Side-chain edits in a nanobody against an MmcQ/YjbR family protein

The target is an MmcQ/YjbR family DNA-binding protein from Chloroflexota: MVTDGDRAAEEGLAGIRAVLAGFEDVEERLSHGEAAWFVRGGRQVAMFADRHHDDRVAVWIAAPPGVQAALVAARPDRYFRPTYVGPRGWVGAWLDTDCDRDEIGGLLLMAVELARGGRHRRRR

The starting binder is a nanobody (VHH): EVQLVESGGGLVQPGRSLTLSCAASGFTISGYLMGWYRQAPGKQRELVAAIYEVLIIYADSVKGRFTISRDNAKNSIYLQMNSLRPEDTALYYCAAWLDSDTPDYWGQGTQVTVSS

Co-folded model of the target and the binder:
């Protein structure tokens, strides 16, 4: 439903922004017409995917090795391997369903730490 | 050399509890995804639980009964298994994801047998 999709996109985007607003070093930029988030001087955190090659609303989130596969295996109705960035280990989370906003918030916090070049990504 | 050494398996009656331990050496577990898989006879190895920082993932079949935890000072992870069922009978493996989408390192496995 187009109306339901617009509502999911508005609420999803607002939720992501609310989580990421707590970080002074996280910047929102426009990427392919969608919001994307980056650590200043660091790497990309996440990208909003509003009906990007489908009729779904999602956020794509940077993740360390193994997290994408584990989430998809455990909760395939909530998580997926996104196009383009999926081969790099990013995980997609659906926002147009009964999603767990606290869990997605936790993934966003994880992605910020990863993007800052935490101890395992420094020098890479 | 990276090593994962599991312990704590055994034979228990249904409804009882066990705690599995996995001690890691050759790397510091902080900052890596760590987890437990299990493999029942004739079945494929399946993810039971995984932990990365505060992120915890459980298979649906164990949610509410099993608890994964981590102790960075001991460089170890644990699996507390409550309300055990015969279906939980399996060889339980500790796993680590250092650089790959699949576990790079596995323990030898510890047997859990739940039977009357």
């Amino acid at each position: 439903m187009v109306t339901d999709g617009d509502r999911a996109a508005e609420e999803g985007l607002a939720g992501i922004r609310a989580v990421l607003a707590g970080f002074e070093d996280v910047e929102e930029r426009l990427s392919h017409g969608e919001a994307a988030w980056f650590v200043r001087g660091g790497r990309q955190v996440a990208m909003f995917a509003d009906r990007h090659h489908d009729d779904r609303v999602a956020v794509w989130i940077a993740a360390p090795p193994g997290v994408q596969a584990a989430l998809v295996a455990a909760r395939p109705d909530r998580y997926f391997r996104p196009t383009y960035v999926g081969p790099r280990g990013w995980v997609g989370a659906w926002l147009d369903t009964d999603c767990d906003r606290d869990e997605i918030g936790g993934l966003l916090l994880m992605a910020v730490e990863l993007a800052r070049g935490g101890r395992h990504r420094r020098r890479r | 050399e990276v090593q994962l050494v599991e312990s704590g398996g055994g034979l228990v009656q249904p409804g009882r509890s066990l705690t599995l331990s996995c001690a890691a050496s050759g790397f510091t577990i902080s900052g890596y995804l760590m987890g437990w898989y299990r493999q029942a006879p004739g079945k494929q190895r399946e993810l039971v639980a995984a932990i990365y920082e505060v992120l915890i993932i459980y298979a649906d079949s164990v949610k509410g009964r099993f608890t994964i935890s981590r102790d960075n000072a001991k460089n170890s992870i644990y699996l507390q298994m409550n309300s055990l069922r015969p279906e939980d009978t399996a060889l339980y493996y500790c796993a680590a994801w250092l650089d790959s989408d699949t576990p790079d390192y596995w323990g030898q496995g510890t047997q859990v047998t739940v039977s009357s």

Numbering is sequential along each chain and follows no antibody scheme. All structures and binding outcomes here are predicted rather than measured.

The site is a largely nonpolar stretch of loop and helix. In the starting model, binder L33 in CDR1 and W97 in CDR3 cover the target's P65–V67 segment. From CDR2, Y52 meets target P64 and M110, L55 meets V67 and L107, and I57 meets A70 and L71. Framework L47 also rests on target A70. Every edit is to the binder, and each mutant is compared with the working design, the best sequence so far.

1. In the presence of G31L and L33N, both in CDR1, predicted binding appears greatly diminished. G31 had a backbone hydrogen bond to target H120, and L33 lay against G66 and V67, but the mutant cannot be placed reliably. Lost glycine flexibility or a polar amide on a nonpolar patch could be responsible.

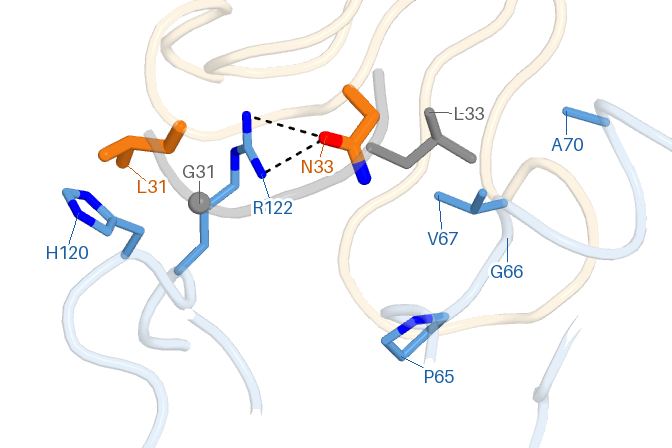
G31L and L33N near target P65, G66, V67 and H120, with old side chains gray, new ones orange and target residues blue. Throughout, dashed lines are the polar contacts of just the one model drawn; the text goes by what most predictions agree on, which may be fewer bonds.

2. Under S30H, modelled binding is essentially unaffected. This CDR1 serine hydrogen-bonds to target R119, whereas histidine bonds to and leans on E113. The pose shifts, with binder D101 gaining a hydrogen bond to the target's G66 backbone and L47 leaving A70. The exchanges seem to cancel, and S30 stays.

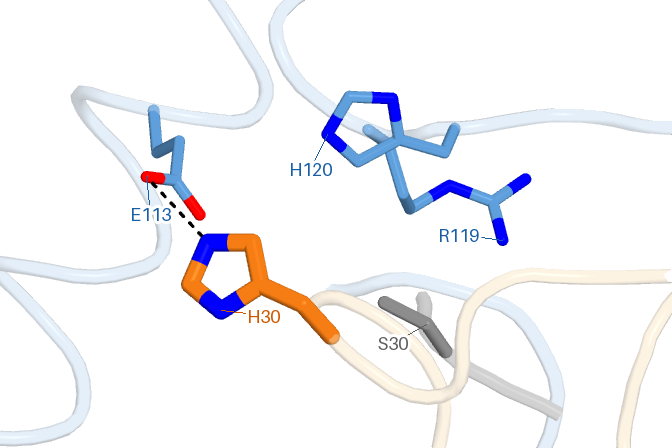
S30H with target E113, R119 and H120.

3. The expected consequence of G31Q is preserved binding. The backbone hydrogen bond to target H120 gives way to a glancing contact, which suggests that neither that bond nor the glycine is essential. The starting sequence remains the working design.

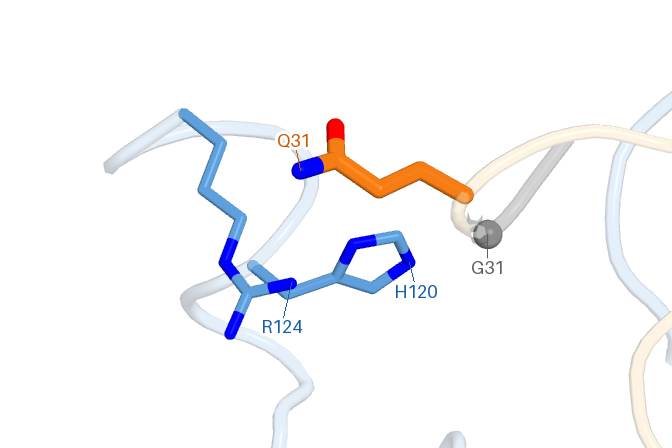
G31Q with target H120 and R124.

4. For Y52R with W97Y, the computed effect is about neutral for binding. Arginine keeps the tyrosine's contacts with target P64 and M110, plausibly through its hydrocarbon stem, while the smaller ring at 97 keeps G66 but loses P65. Binder L55 gains target M110, and binder Y58 gains a backbone hydrogen bond to R75. Neither edit is kept.

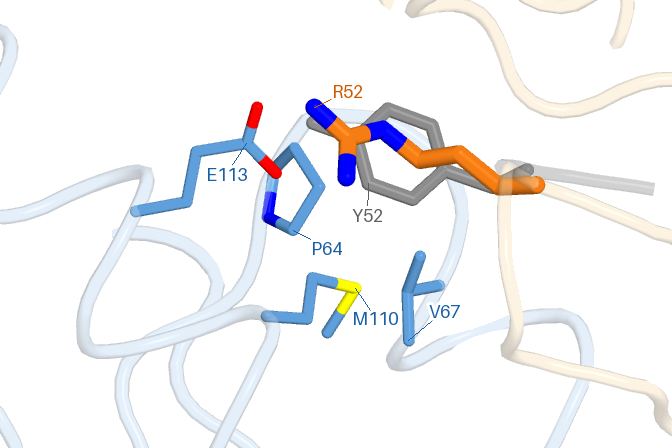
Y52R with target P64, V67, M110 and E113.

5. The Y52I and D101N mutant is predicted to be better able to bind the target. I52 adds target V67 to P64 and M110. In CDR3, D101 only grazed G66 and A69, whereas asparagine, whose amide can donate hydrogen bonds, bonds to the G66 backbone. As the pose shifts, binder E53 reaches M110, and L55 trades V67 and L107 for L71 and E103. Neither edit can be credited alone, and both enter the working design.

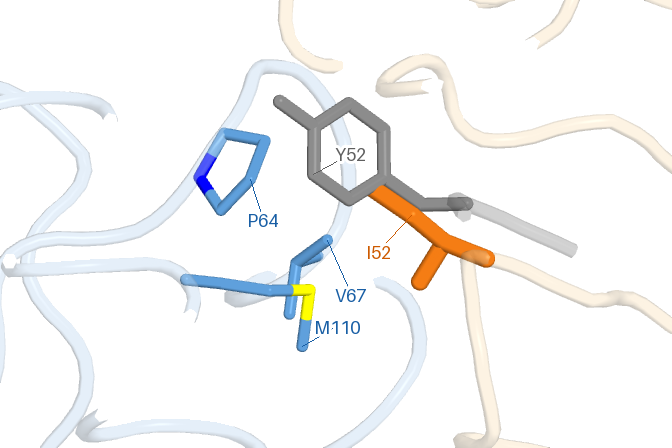
Y52I with target P64, V67 and M110.

6. In the presence of L33A, modelled binding appears sharply diminished. Leucine covered target G66 and V67, and with only a methyl group left, no dependable complex emerges. This working design apparently needs that nonpolar bulk, so it stays unchanged.

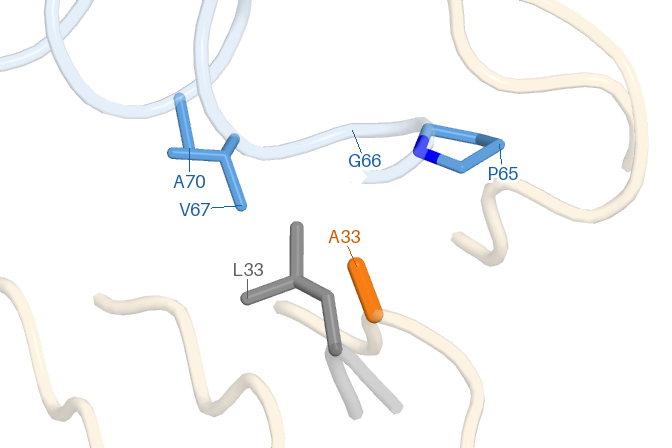
L33A with target P65, G66, V67 and A70.

7. Under L33A combined with I52Y, predicted binding is better. A33 only brushes target P65 and G66, and Y52 touches P64, V67 and M110, as isoleucine did. The pose moves: binder L47 settles on target A70 and A73, L55 returns to V67 from L71 and E103, and E53 leaves M110. Only position 52 differs from mutant 6, so tyrosine is what makes alanine acceptable, perhaps because its larger ring supports a different seating. Both edits are carried forward alongside N101.

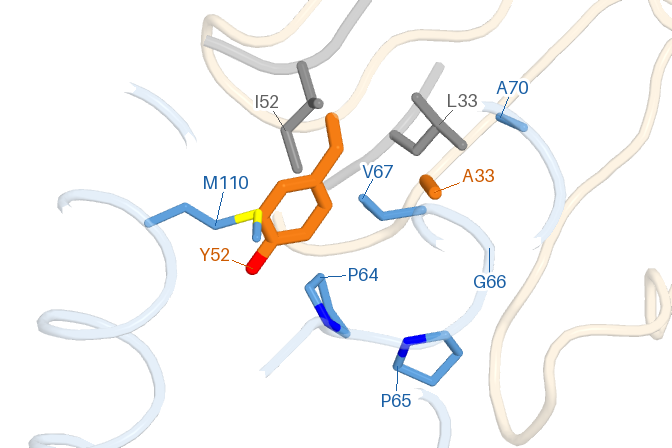
L33A and I52Y with target P64, P65, G66, V67, A70 and M110.

8. The computed consequence of V54G is preserved binding. Neither valine nor glycine at this CDR2 position holds a lasting contact with the target, which probably explains the indifference. The working design keeps V54.

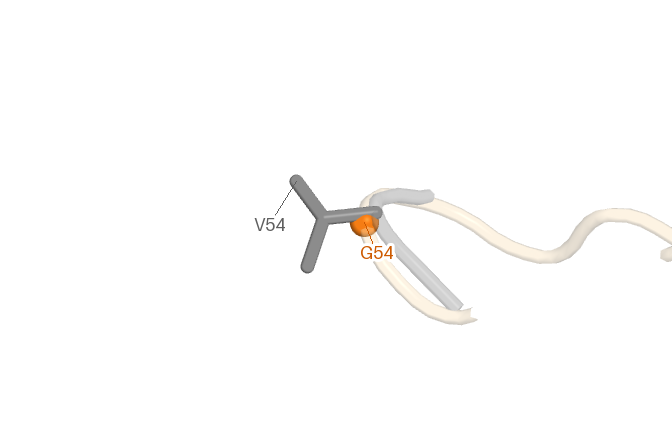
V54G, with no target residue near enough to be drawn.

9. For Y52L, the predicted effect is strongly unfavorable for binding. Leucine retains target P64 and M110 but loses V67, and new contacts from binder L47 to A74 and L55 to M110 do not compensate. This single edit suggests that the tyrosine's fit matters greatly in the current working design.

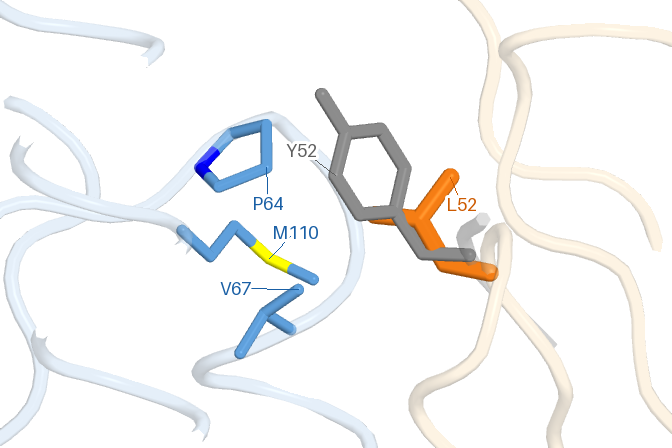
Y52L with target P64, V67 and M110.

10. The Y52F and L98Y mutant is expected to be far less able to bind the target. Phenylalanine still meets target P64, V67 and M110, and CDR3 position 98 skims P65 before and after, so the contacts do not explain the drop. Either the missing hydroxyl or the added bulk at 98 could matter, and both edits are dropped.

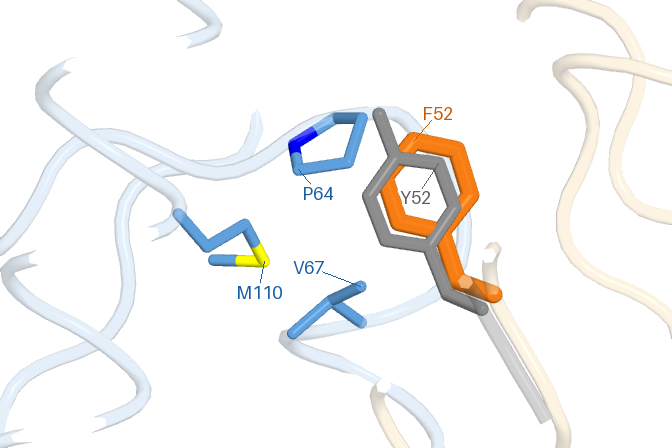
Y52F with target P64, V67 and M110.

11. In the presence of Y52L and D99E, computed binding appears greatly diminished. L52 again loses target V67 while binder L55 gains M110. In CDR3, the longer acid at 99 remains at the fringe of P65. Y52L alone was similarly costly, so D99E evidently offers no rescue.

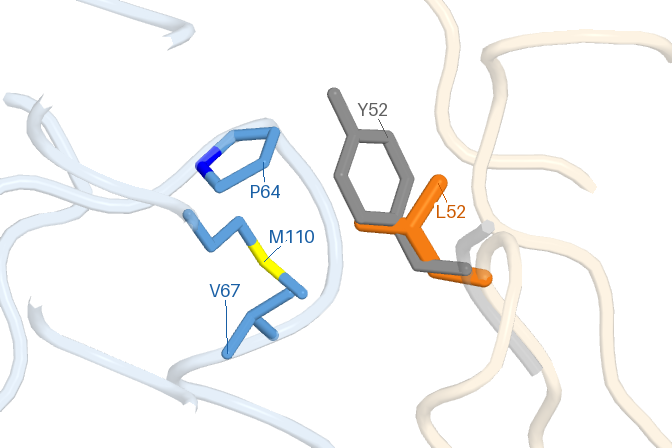
Y52L beside target P64, V67 and M110.

12. Under Y52W and N101V, predicted binding is much worse, and the binder finds no convincing placement. In the working design, N101 hydrogen-bonds to the backbone of target G66, Q68 and A69 and nestles against Q68 and A69. A valine side chain cannot form such bonds, and tryptophan may crowd the P64, V67 and M110 patch, but their effects cannot be separated.

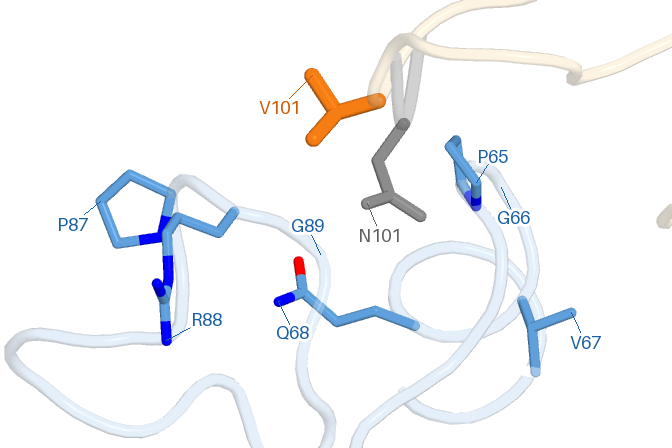
N101V with target P65, G66, V67, Q68 and G89.

13. The modelled consequence of Y52R with I57Y is severely weakened binding. No trustworthy pose remains to show new contacts. I57 sat against target A70 and L71, where a tyrosine may be too large. Arginine at 52 was tolerated in mutant 4, but that sequence differed elsewhere, including L33, so either edit could contribute here.

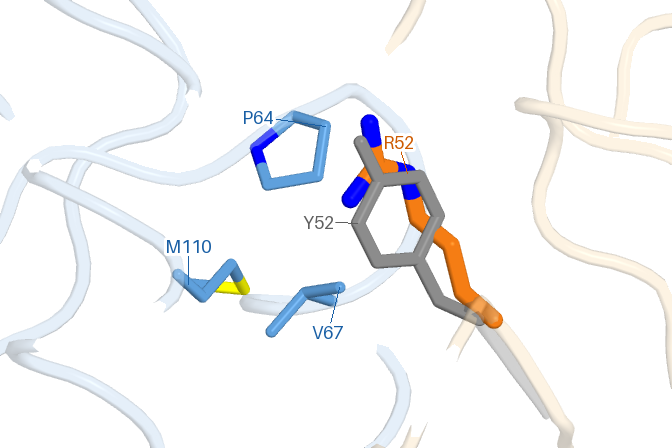
Y52R laid onto the earlier design's pose, with target P64, V67 and M110.

14. For D99A, the expected effect is roughly neutral for binding. Aspartate and alanine both make only faint contact with target P65, so the charge here seems to contribute little. The edit is not adopted.

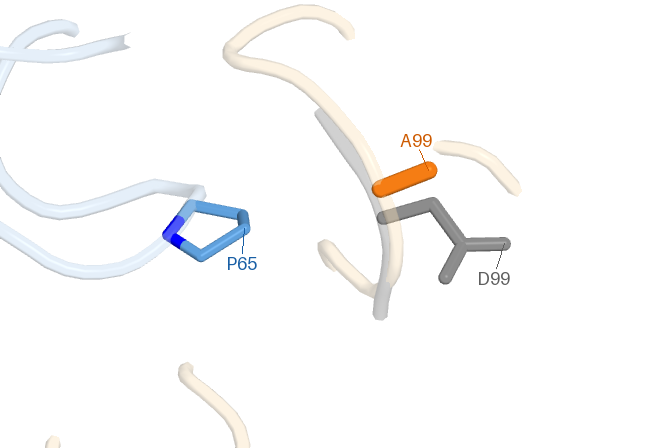
D99A with target P65.

15. The Y52H and S100A mutant is predicted to be much less able to bind the target. Histidine keeps target P64 and V67 but loses M110, while CDR3 position 100 still just grazes P65 and G66. Binder A33, L47 and L55 gain G66, A74 and M110 respectively, without making up the loss. The smaller, more polar ring is the likelier cause, though it is not tested alone.

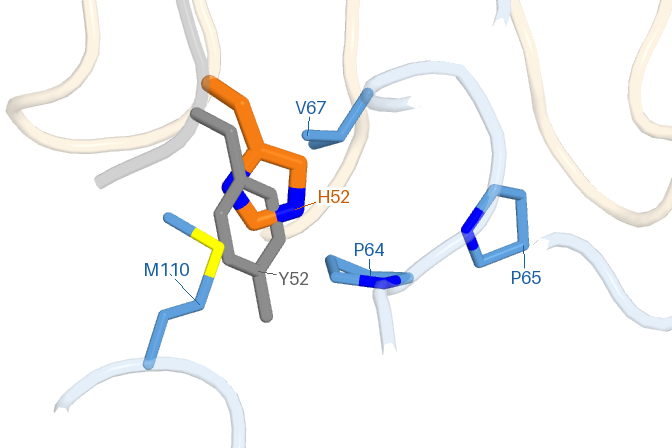
Y52H with target P64, P65, V67 and M110.

16. In the presence of L55V, predicted binding appears enhanced. Leucine at this CDR2 position touched target V67 and L107, whereas valine touches L107 and M110. The shorter, branched side chain may sit more snugly against these neighbors on one helix face. V55 joins the working design.

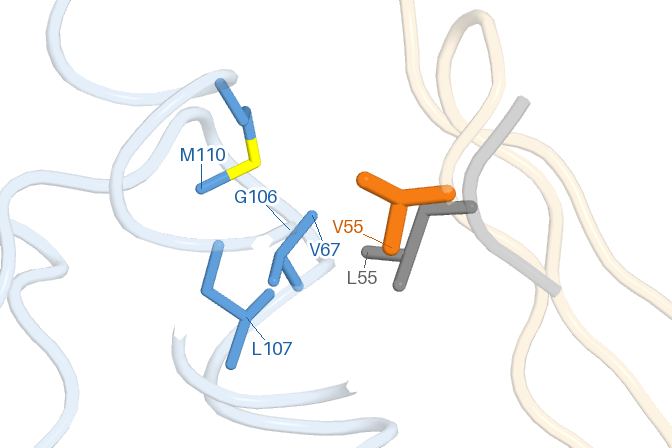
L55V with target V67, G106, L107 and M110.

17. Under I57P and N101V, modelled binding is far worse, with no reliable bound arrangement. Proline may distort the strand that holds position 57 against target A70 and L71, and valine removes the amide that bonded to the backbone of G66, Q68 and A69. Either could account for the loss, and neither is kept.

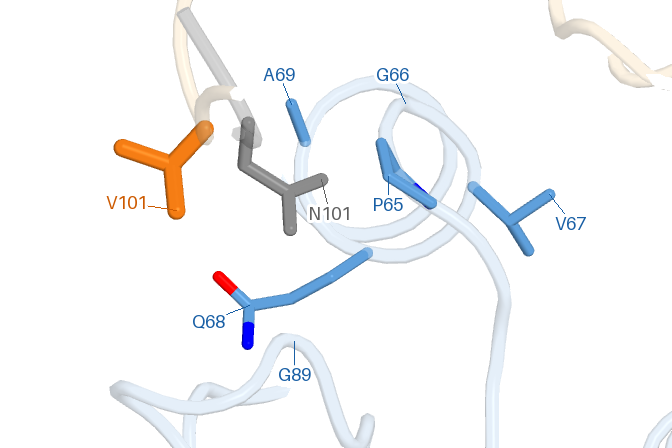
N101V laid onto the earlier design's pose, with target G66, V67, Q68 and A69.

The best design overall is mutant 16, which differs from the start by L33A, L55V and D101N and is predicted to bind far better: EVQLVESGGGLVQPGRSLTLSCAASGFTISGYAMGWYRQAPGKQRELVAAIYEVVIIYADSVKGRFTISRDNAKNSIYLQMNSLRPEDTALYYCAAWLDSNTPDYWGQGTQVTVSS

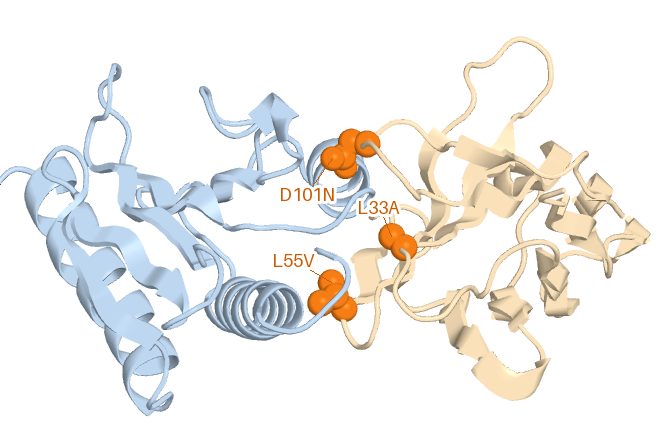
The final complex, with the target pale blue, the binder pale orange and side chains that differ from the start as orange spheres.

Against this target, the predictions favor close nonpolar packing joined to hydrogen bonds with exposed backbone. On the binder, that means tyrosine at 52 against target P64, V67 and M110, a compact valine at 55 against L107 and M110, and aliphatic side chains at 47 and 57 along A70, L71 and A73. Binder W97 lays an aromatic ring over P65 and G66, and a neutral amide at 101 engages the backbone of G66, Q68 and A69. Binder positions 30, 31, 54 and 99 each tolerate a substitution without gain.

The predictions also favor choosing positions 33 and 52 together. With alanine at 33, every mutant lacking tyrosine at 52 fares much worse, whereas mutants with L33 can carry isoleucine or arginine there. Asparagine at 33, tyrosine or proline at 57 and valine at 101 are also best avoided, although each appears only alongside another edit.